# Substitutions in a nanobody against ribosomal protein uL22

The target was large ribosomal subunit protein uL22 from Mycoplasmopsis pulmonis.

Target sequence: MEVRALLKTVRVSSKKASLVANLFRHQSTANAISILKNTNKKSAPIFLKILNSAISNAVNNHGLDASKLYVSNVMVNEGPTLKRFQPHSQGRATRILKRTSHLSVMVSER

Starting nanobody, numbered sequentially along the chain: QVQLQESGGGLVQPGGSLRLSCAASGFTGKILSMSWVRQAPGEGREWVSSINWKGGETYYDDSVKGRFTIARDNVKNTLYLLMDSLKSDDTAVYYCTTLYRDARTGLLDFVWGQGTQVTVSS

Predicted complex (target, then binder):
């Protein structure tokens, strides 16, 4: 049984978030928490919150054995790109793109 | 807050045996599971074995099955790792860790011990 936690439209690019996802995918929950706590990247604390939610849901709502849990998958999907307007010299507008991602963490029993 | 203290590491020859202990103290919430994790020089941490704290079910990484035995003493709140048929590949710092529910926040976290060195060399 796989238990998922999802956070949509996180202000992090999918490319950058995927690099962090690769660090803790398939790791035990103990190792994953340690990795994320020691990773100095914007998405790491966000993934940590999602991971804690997945673990809590697995234990509390699905009765899974916490001692068997591992990160079975981490998914990063592109979310909507937010478009911003910024004034520029000579009266022209400059568009600024703010990329987002949908972040999922899945845990399973071994 | 739960605190973990490992002991029992040392130097042993290949084929030898060791028993690691991890004393847990300072219960202010609920321990869900306890685990052994090891780290060899220059490598990442590797999960070794876990036990469900309440029910006592045990789990092992394939690399240690049949050689290592995890056990607990619920009266003393002590976790053990009995290591037999030790190989040079088992040389590492062995950490005790617990998944613990913080009574104040209700959030899960891991508490780690300081580690105990196991060295297997001829």
């Amino acid at each position: 049984m796989e238990v998922r936690a999802l956070l949509k439209t996180v202000r992090v690019s999918s490319k950058k978030a995927s690099l962090v996802a690769n660090l803790f995918r398939h790791q035990s929950t103990a190792n994953a928490i340690s990795i994320l706590k020691n990773t100095n990247k914007k998405s790491a604390p966000i993934f940590l919150k999602i991971l804690n939610s997945a673990i809590s849901n697995a234990v509390n709502n699905h009765g899974l054995d916490a001692s068997k849990l591992y990160v079975s998958n981490v998914m990063v999907n592109e979310g909507p790109t937010l478009k911003r307007f910024q004034p520029h010299s000579q009266g022209r507008a400059t568009r600024i793109l703010k990329r987002t991602s949908h972040l999922s963490v899945m845990v399973s029993e071994r | 807050q739960v605190q973990l203290q490992e002991s029992g590491g040392g130097l042993v020859q290949p084929g030898g045996s060791l028993r690691l202990s991890c004393a847990a103290s300072g219960f202010t919430g609920k321990i869900l599971s306890m685990s052994w994790v090891r780290q060899a020089p220059g490598e990442g941490r590797e999960w070794v074995s876990s036990i469900n704290w309440k029910g006592g079910e045990t789990y092992y990484d394939d690399s240690v099955k049949g050689r290592f035995t995890i056990a607990r003493d619920n009266v003393k709140n002590t976790l053990y790792l009995l290591m037999d048929s030790l190989k040079s590949d088992d040389t590492a710092v062995y950490y005790c860790t617990t998944l613990y529910r913080d009574a104040r926040t209700g959030l899960l976290d891991f508490v780690w011990g300081q580690g105990t060195q196991v060295t297997v060399s001829s």

Every structure, gain and loss described here was computed, not measured.

## Mutant 1: L to S at position 108

With L to S at position 108, the modelled complex appeared less stable than the starting one. In the binder's CDR3, L108 had rested against target I55. The mutant could not be placed reliably, but small, polar serine presumably covered that hydrophobic side chain poorly.

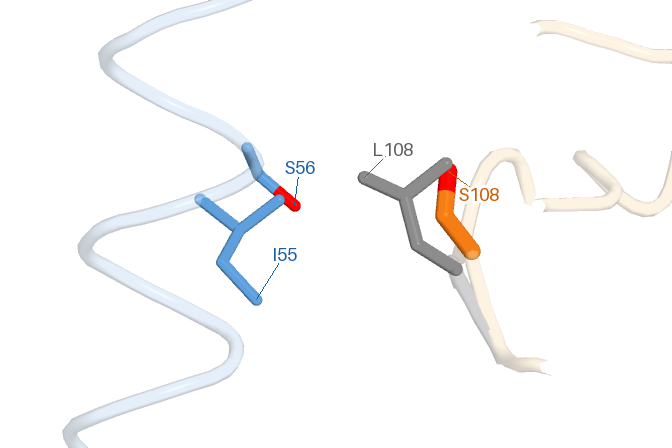
L to S at position 108, overlaid on the earlier pose, with the old side chain gray, the new one orange and target I55 and S56 blue. These views use one predicted model apiece and draw its polar contacts as dashes; the text goes by what most predictions agree on, which may be fewer bonds.

## Mutant 2: D to I at position 109

Predicted binding suffered with D to I at position 109. This CDR3 aspartate had formed a salt bridge with target K37. No dependable pose emerged, though isoleucine has no charge with which to keep that pairing.

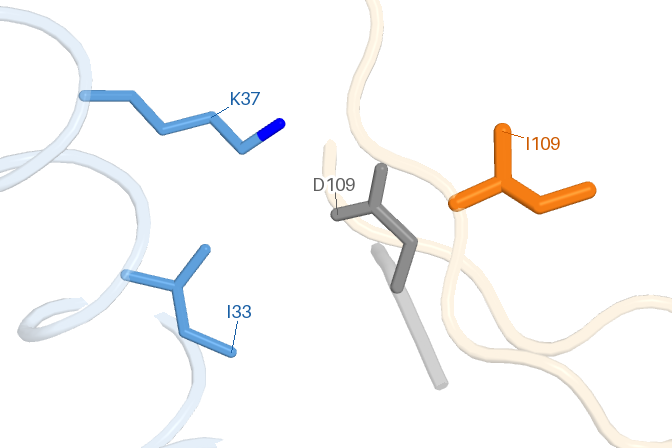
D to I at position 109, with target I33 and K37.

## Mutant 3: E to R at position 57

Per the model, E to R at position 57 probably enhanced recognition, and the mutant became the running best. In CDR2, E57 had sat near target D65, another negative charge. Arginine likely relieved that repulsion, and it hydrogen-bonded to the backbone of target G63.

The pose also shifted. Binder L32 met target S56, and binder W47 moved from target R110 to S67. Binder S33 lost contact with S67, while binder S50 traded packing against it for a hydrogen bond. The gain may have owed something to this rearrangement.

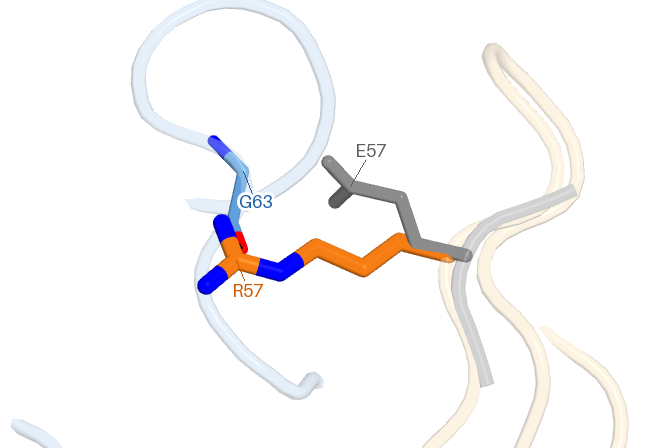
E to R at position 57, with target G63 and the old binder overlaid on the new pose.

## Mutant 4: F to W at position 110

In the calculations, F to W at position 110 appeared to boost binding greatly, and it was carried forward with R57. In CDR3, F110 had lain against target T29, A30 and I33. Tryptophan kept A30 and reached A66, suggesting that its larger ring bridged two helical patches.

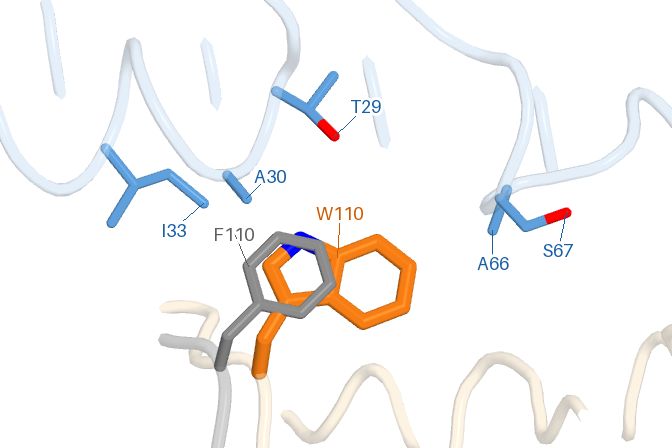
F to W at position 110, with target T29, A30, I33, A66 and S67.

## Mutant 5: W to Y at position 110

Engineering in W to Y at position 110 gave a predicted looser partner than the running best. Tyrosine hydrogen-bonded to target T29 and touched A30 and I33, but lost A66. The polar contact apparently could not make up for the smaller ring.

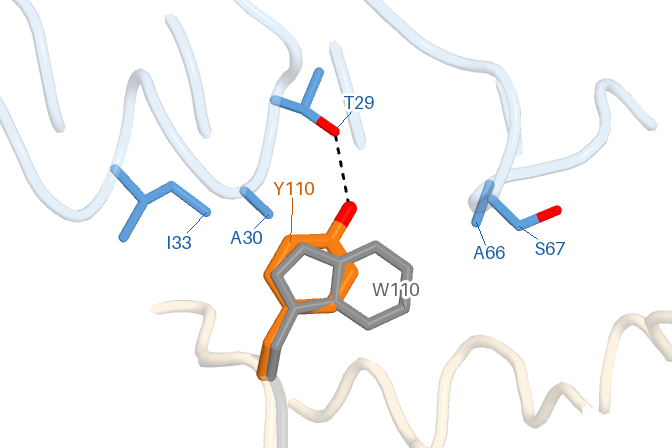
W to Y at position 110, with target T29, A30, I33, A66 and S67.

## Mutant 6: S to H at position 50

Incorporating S to H at position 50 reduced predicted affinity. The CDR2 serine had hydrogen-bonded to target D65 and S67. Histidine instead pressed against D65, A66 and S67 and bonded to the A66 backbone, while binder N52 gained a bond to the target G63 backbone. Serine stayed, its small hydroxyl perhaps suiting this polar spot better than a ring.

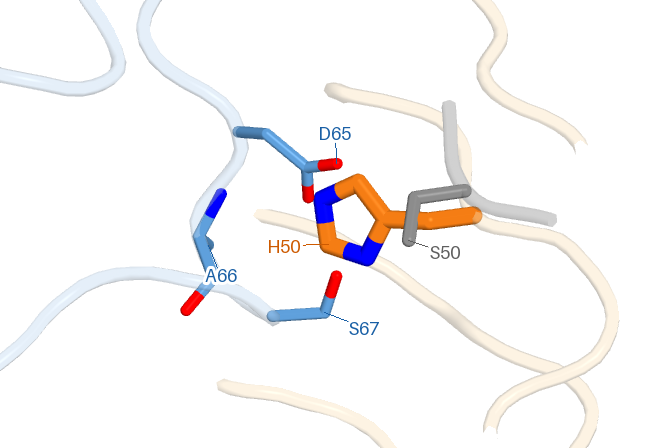
S to H at position 50, with target D65, A66 and S67.

## Mutant 7: K to E at position 30

Carrying K to E at position 30, the modelled complex appeared more stable than the running best. In CDR1, lysine had made no lasting target contact, whereas glutamate, a good hydrogen-bond acceptor, bonded to target N60. Binder N52 also gained a bond to the target V59 backbone. Both links may have helped, and E30 joined R57 and W110 in the running best.

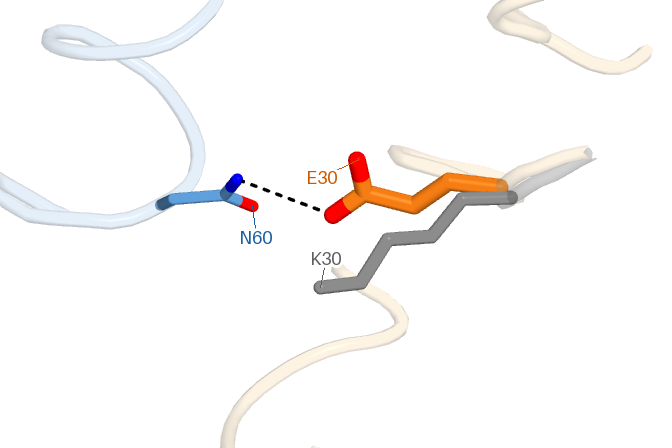
K to E at position 30, with target N60.

## Mutant 8: N to M at position 52

With N to M at position 52, computed binding suffered badly. The binder's CDR2 asparagine had leaned on target V59 and hydrogen-bonded to the backbones of V59 and L64. Methionine, lacking the amide, lay against target D65 and A66 instead. Binder L32 picked up V59, but E30 lost its bond to target N60. The asparagine had probably anchored this region.

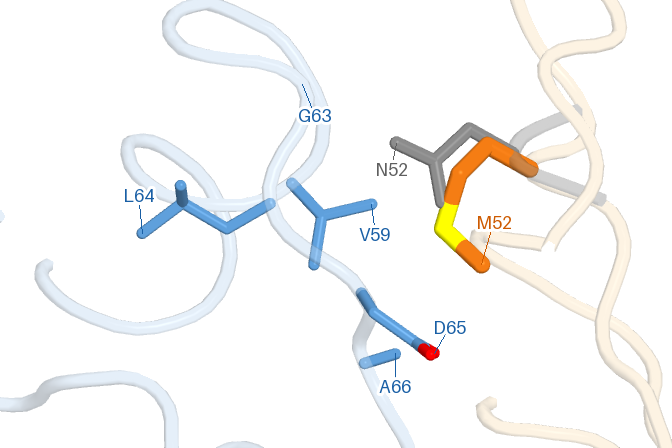
N to M at position 52, with target V59, G63, L64, D65 and A66.

## Mutant 9: K to Y at position 54

Per the model, K to Y at position 54 probably impaired recognition. The CDR2 lysine had packed against target N60, which tyrosine only grazed. Framework W47 gained contact with target K68, but binder N52 lost its bond to the target V59 backbone. A rigid ring may have fitted less well than a flexible chain.

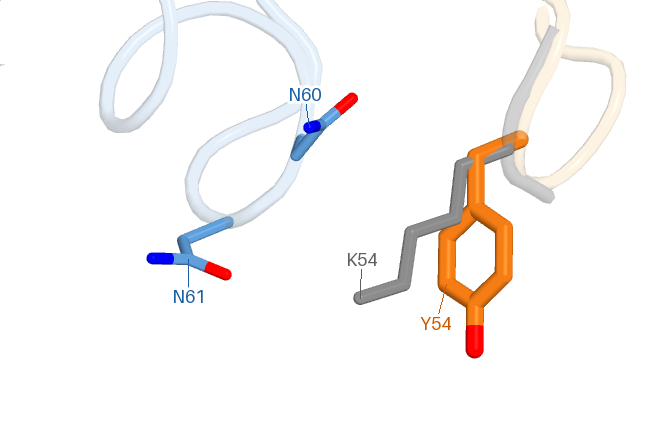
K to Y at position 54, with target N60 and N61.

## Mutant 10: K to H at position 54

In the calculations, K to H at position 54 appeared to compromise binding. Histidine also scarcely reached target N60, and binder N52 again lost its V59 bond, while binder W47 moved from target S67 to K68. Both rings therefore pointed to a need for lysine's flexibility or charge.

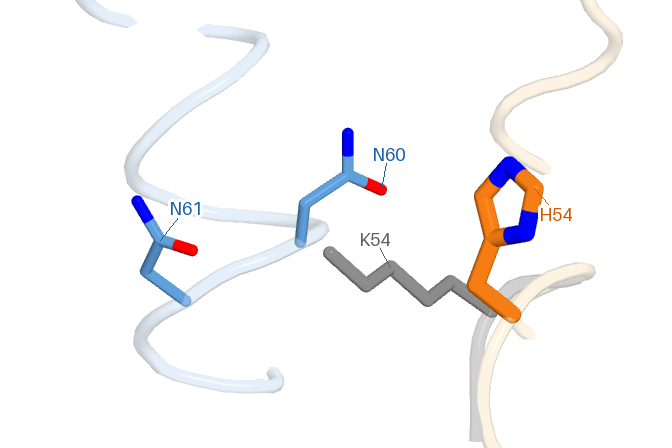
K to H at position 54, with target N60 and N61.

## Mutant 11: R to Q at position 101

Introducing R to Q at position 101 made the nanobody a looser partner in the prediction. This CDR3 arginine, bonded to target N60 at the start, hydrogen-bonded to S56 in the running best. The shorter glutamine only brushed S56. Bonds from binder E30 to target N60 and binder N52 to target V59 also disappeared, suggesting that arginine steadied neighbouring contacts.

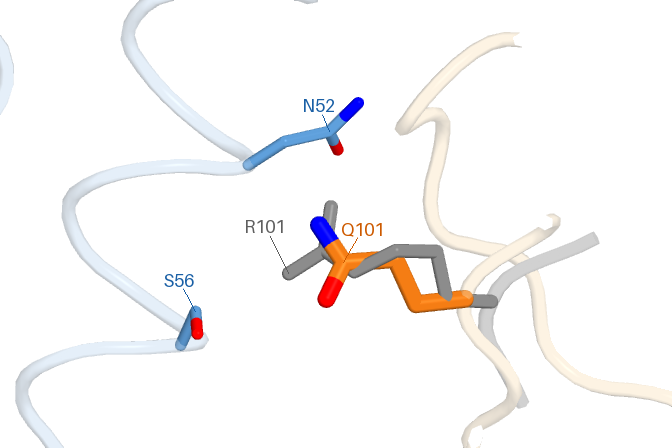
R to Q at position 101, with target N52 and S56.

## Mutant 12: W to F at position 110

Incorporating W to F at position 110 lowered computed affinity. In the running best as now modelled, W110 hydrogen-bonded to target T29 and covered A30, A66 and S67. Phenylalanine retained only A30, although binder W47 gained target K68. This reversal again suggested that tryptophan's reach mattered.

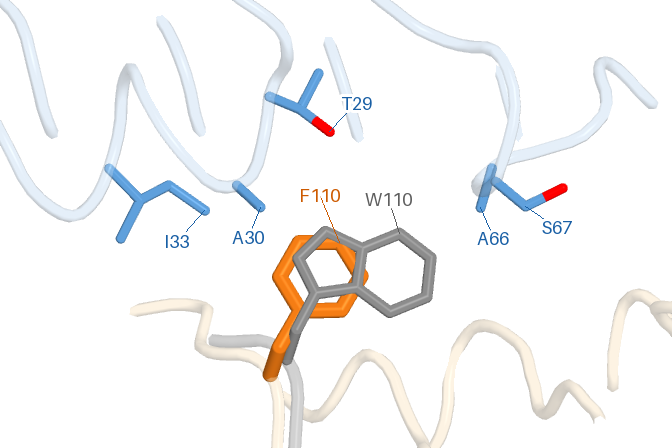
W to F at position 110, with target T29, A30, I33, A66 and S67.

## Mutant 13: D to L at position 109

Carrying D to L at position 109, the modelled complex appeared far less stable than the running best. The salt bridge to target K37 gave way to a glancing contact, and a new contact between binder W47 and target K68 did not compensate. As with isoleucine, the missing charge was the likely cause.

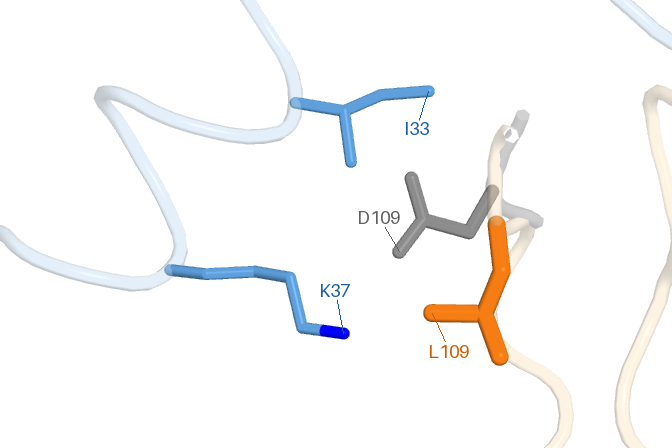
D to L at position 109, with target I33 and K37.

## Mutant 14: L to S at position 32

Predicted binding suffered severely with L to S at position 32. The CDR1 leucine had sat against target S56. Its bulk may have helped seat the loop, but the mutant's pose was too uncertain for contacts to explain so large a drop.

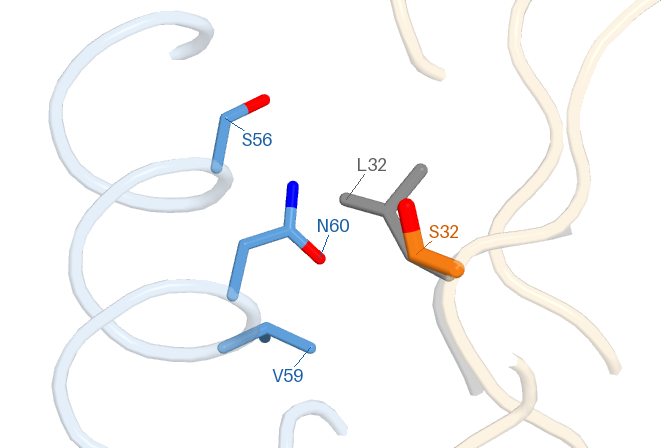
L to S at position 32, with target S56, V59 and N60.

## Mutant 15: E to L at position 30

Per the model, E to L at position 30 probably weakened recognition. The hydrogen bond to target N60 vanished, and leucine, like the original lysine, found no persistent partner. Neither side chain can accept a hydrogen bond, which plausibly explained the preference for glutamate.

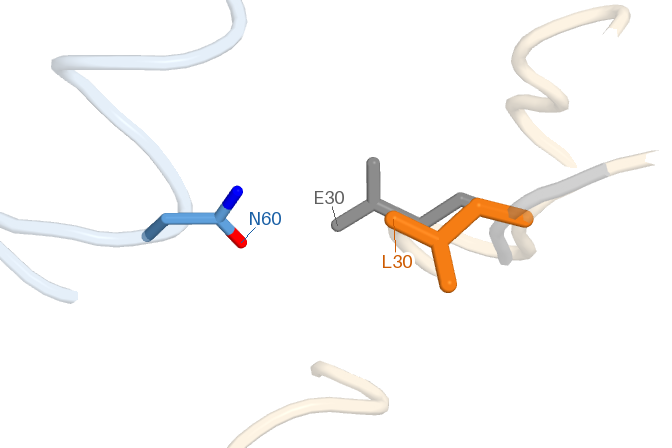
E to L at position 30, with target N60.

## Mutant 16: R to G at position 101

As computed, R to G at position 101 appeared to compromise binding. Glycine lost the bond to target S56 and made no stable contact. As with glutamine, binder E30 and N52 lost their bonds to target N60 and V59, respectively, consistent with a supporting role for arginine.

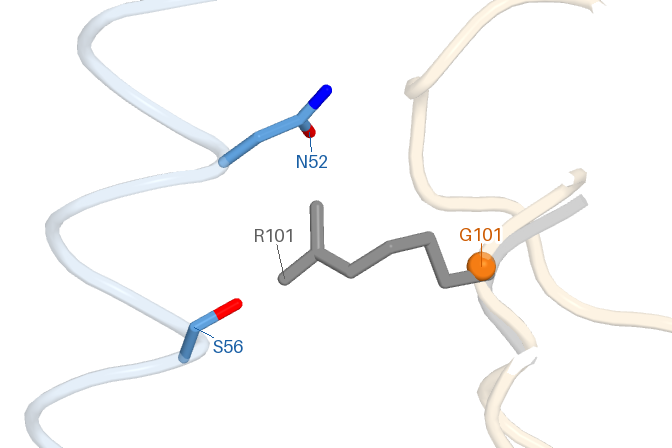
R to G at position 101, with target N52 and S56.

## The overall best design

Mutant 7 ranked highest, combining K to E at position 30, E to R at position 57 and F to W at position 110. Its predicted binding was far better than the start's, and its interface was modelled with moderate confidence.

Final sequence: QVQLQESGGGLVQPGGSLRLSCAASGFTGEILSMSWVRQAPGEGREWVSSINWKGGRTYYDDSVKGRFTIARDNVKNTLYLLMDSLKSDDTAVYYCTTLYRDARTGLLDWVWGQGTQVTVSS

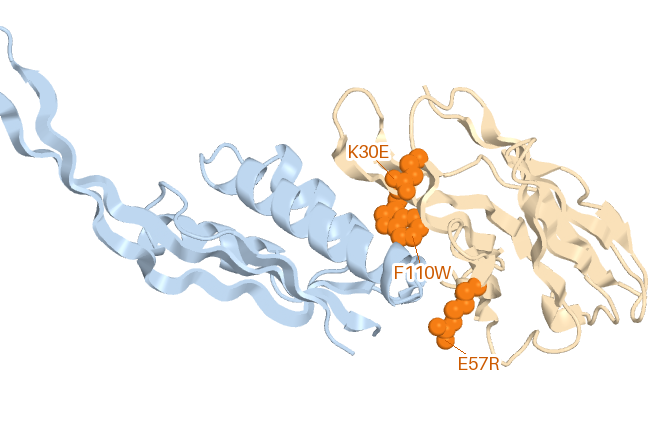
The final complex, with the target pale blue, the binder pale orange and side chains that differ from the start as orange spheres.

## What this target wants from a binder

In CDR3, the predictions favored tryptophan at 110 to span target A30 and A66, aspartate at 109 to pair with target K37, hydrophobic leucine at 108 against target I55, and a long arginine at 101 to reach target S56.

In CDR1, they favored an acceptor, glutamate, at 30 for target N60 and leucine's bulk at 32 against target S56. In CDR2, they preferred a small hydroxyl at 50, asparagine at 52 for the target backbone, and lysine at 54 against target N60. Arginine was preferred at 57, though its G63 bond was absent from the final model, so removing the negative charge may have mattered more.

The predictions argued against an acid at 57, rings at 50 or 54, smaller aromatics at 110 and shorter side chains at 101 or 108. The largest computed penalties came from methionine at 52, leucine at 109 and serine at 32.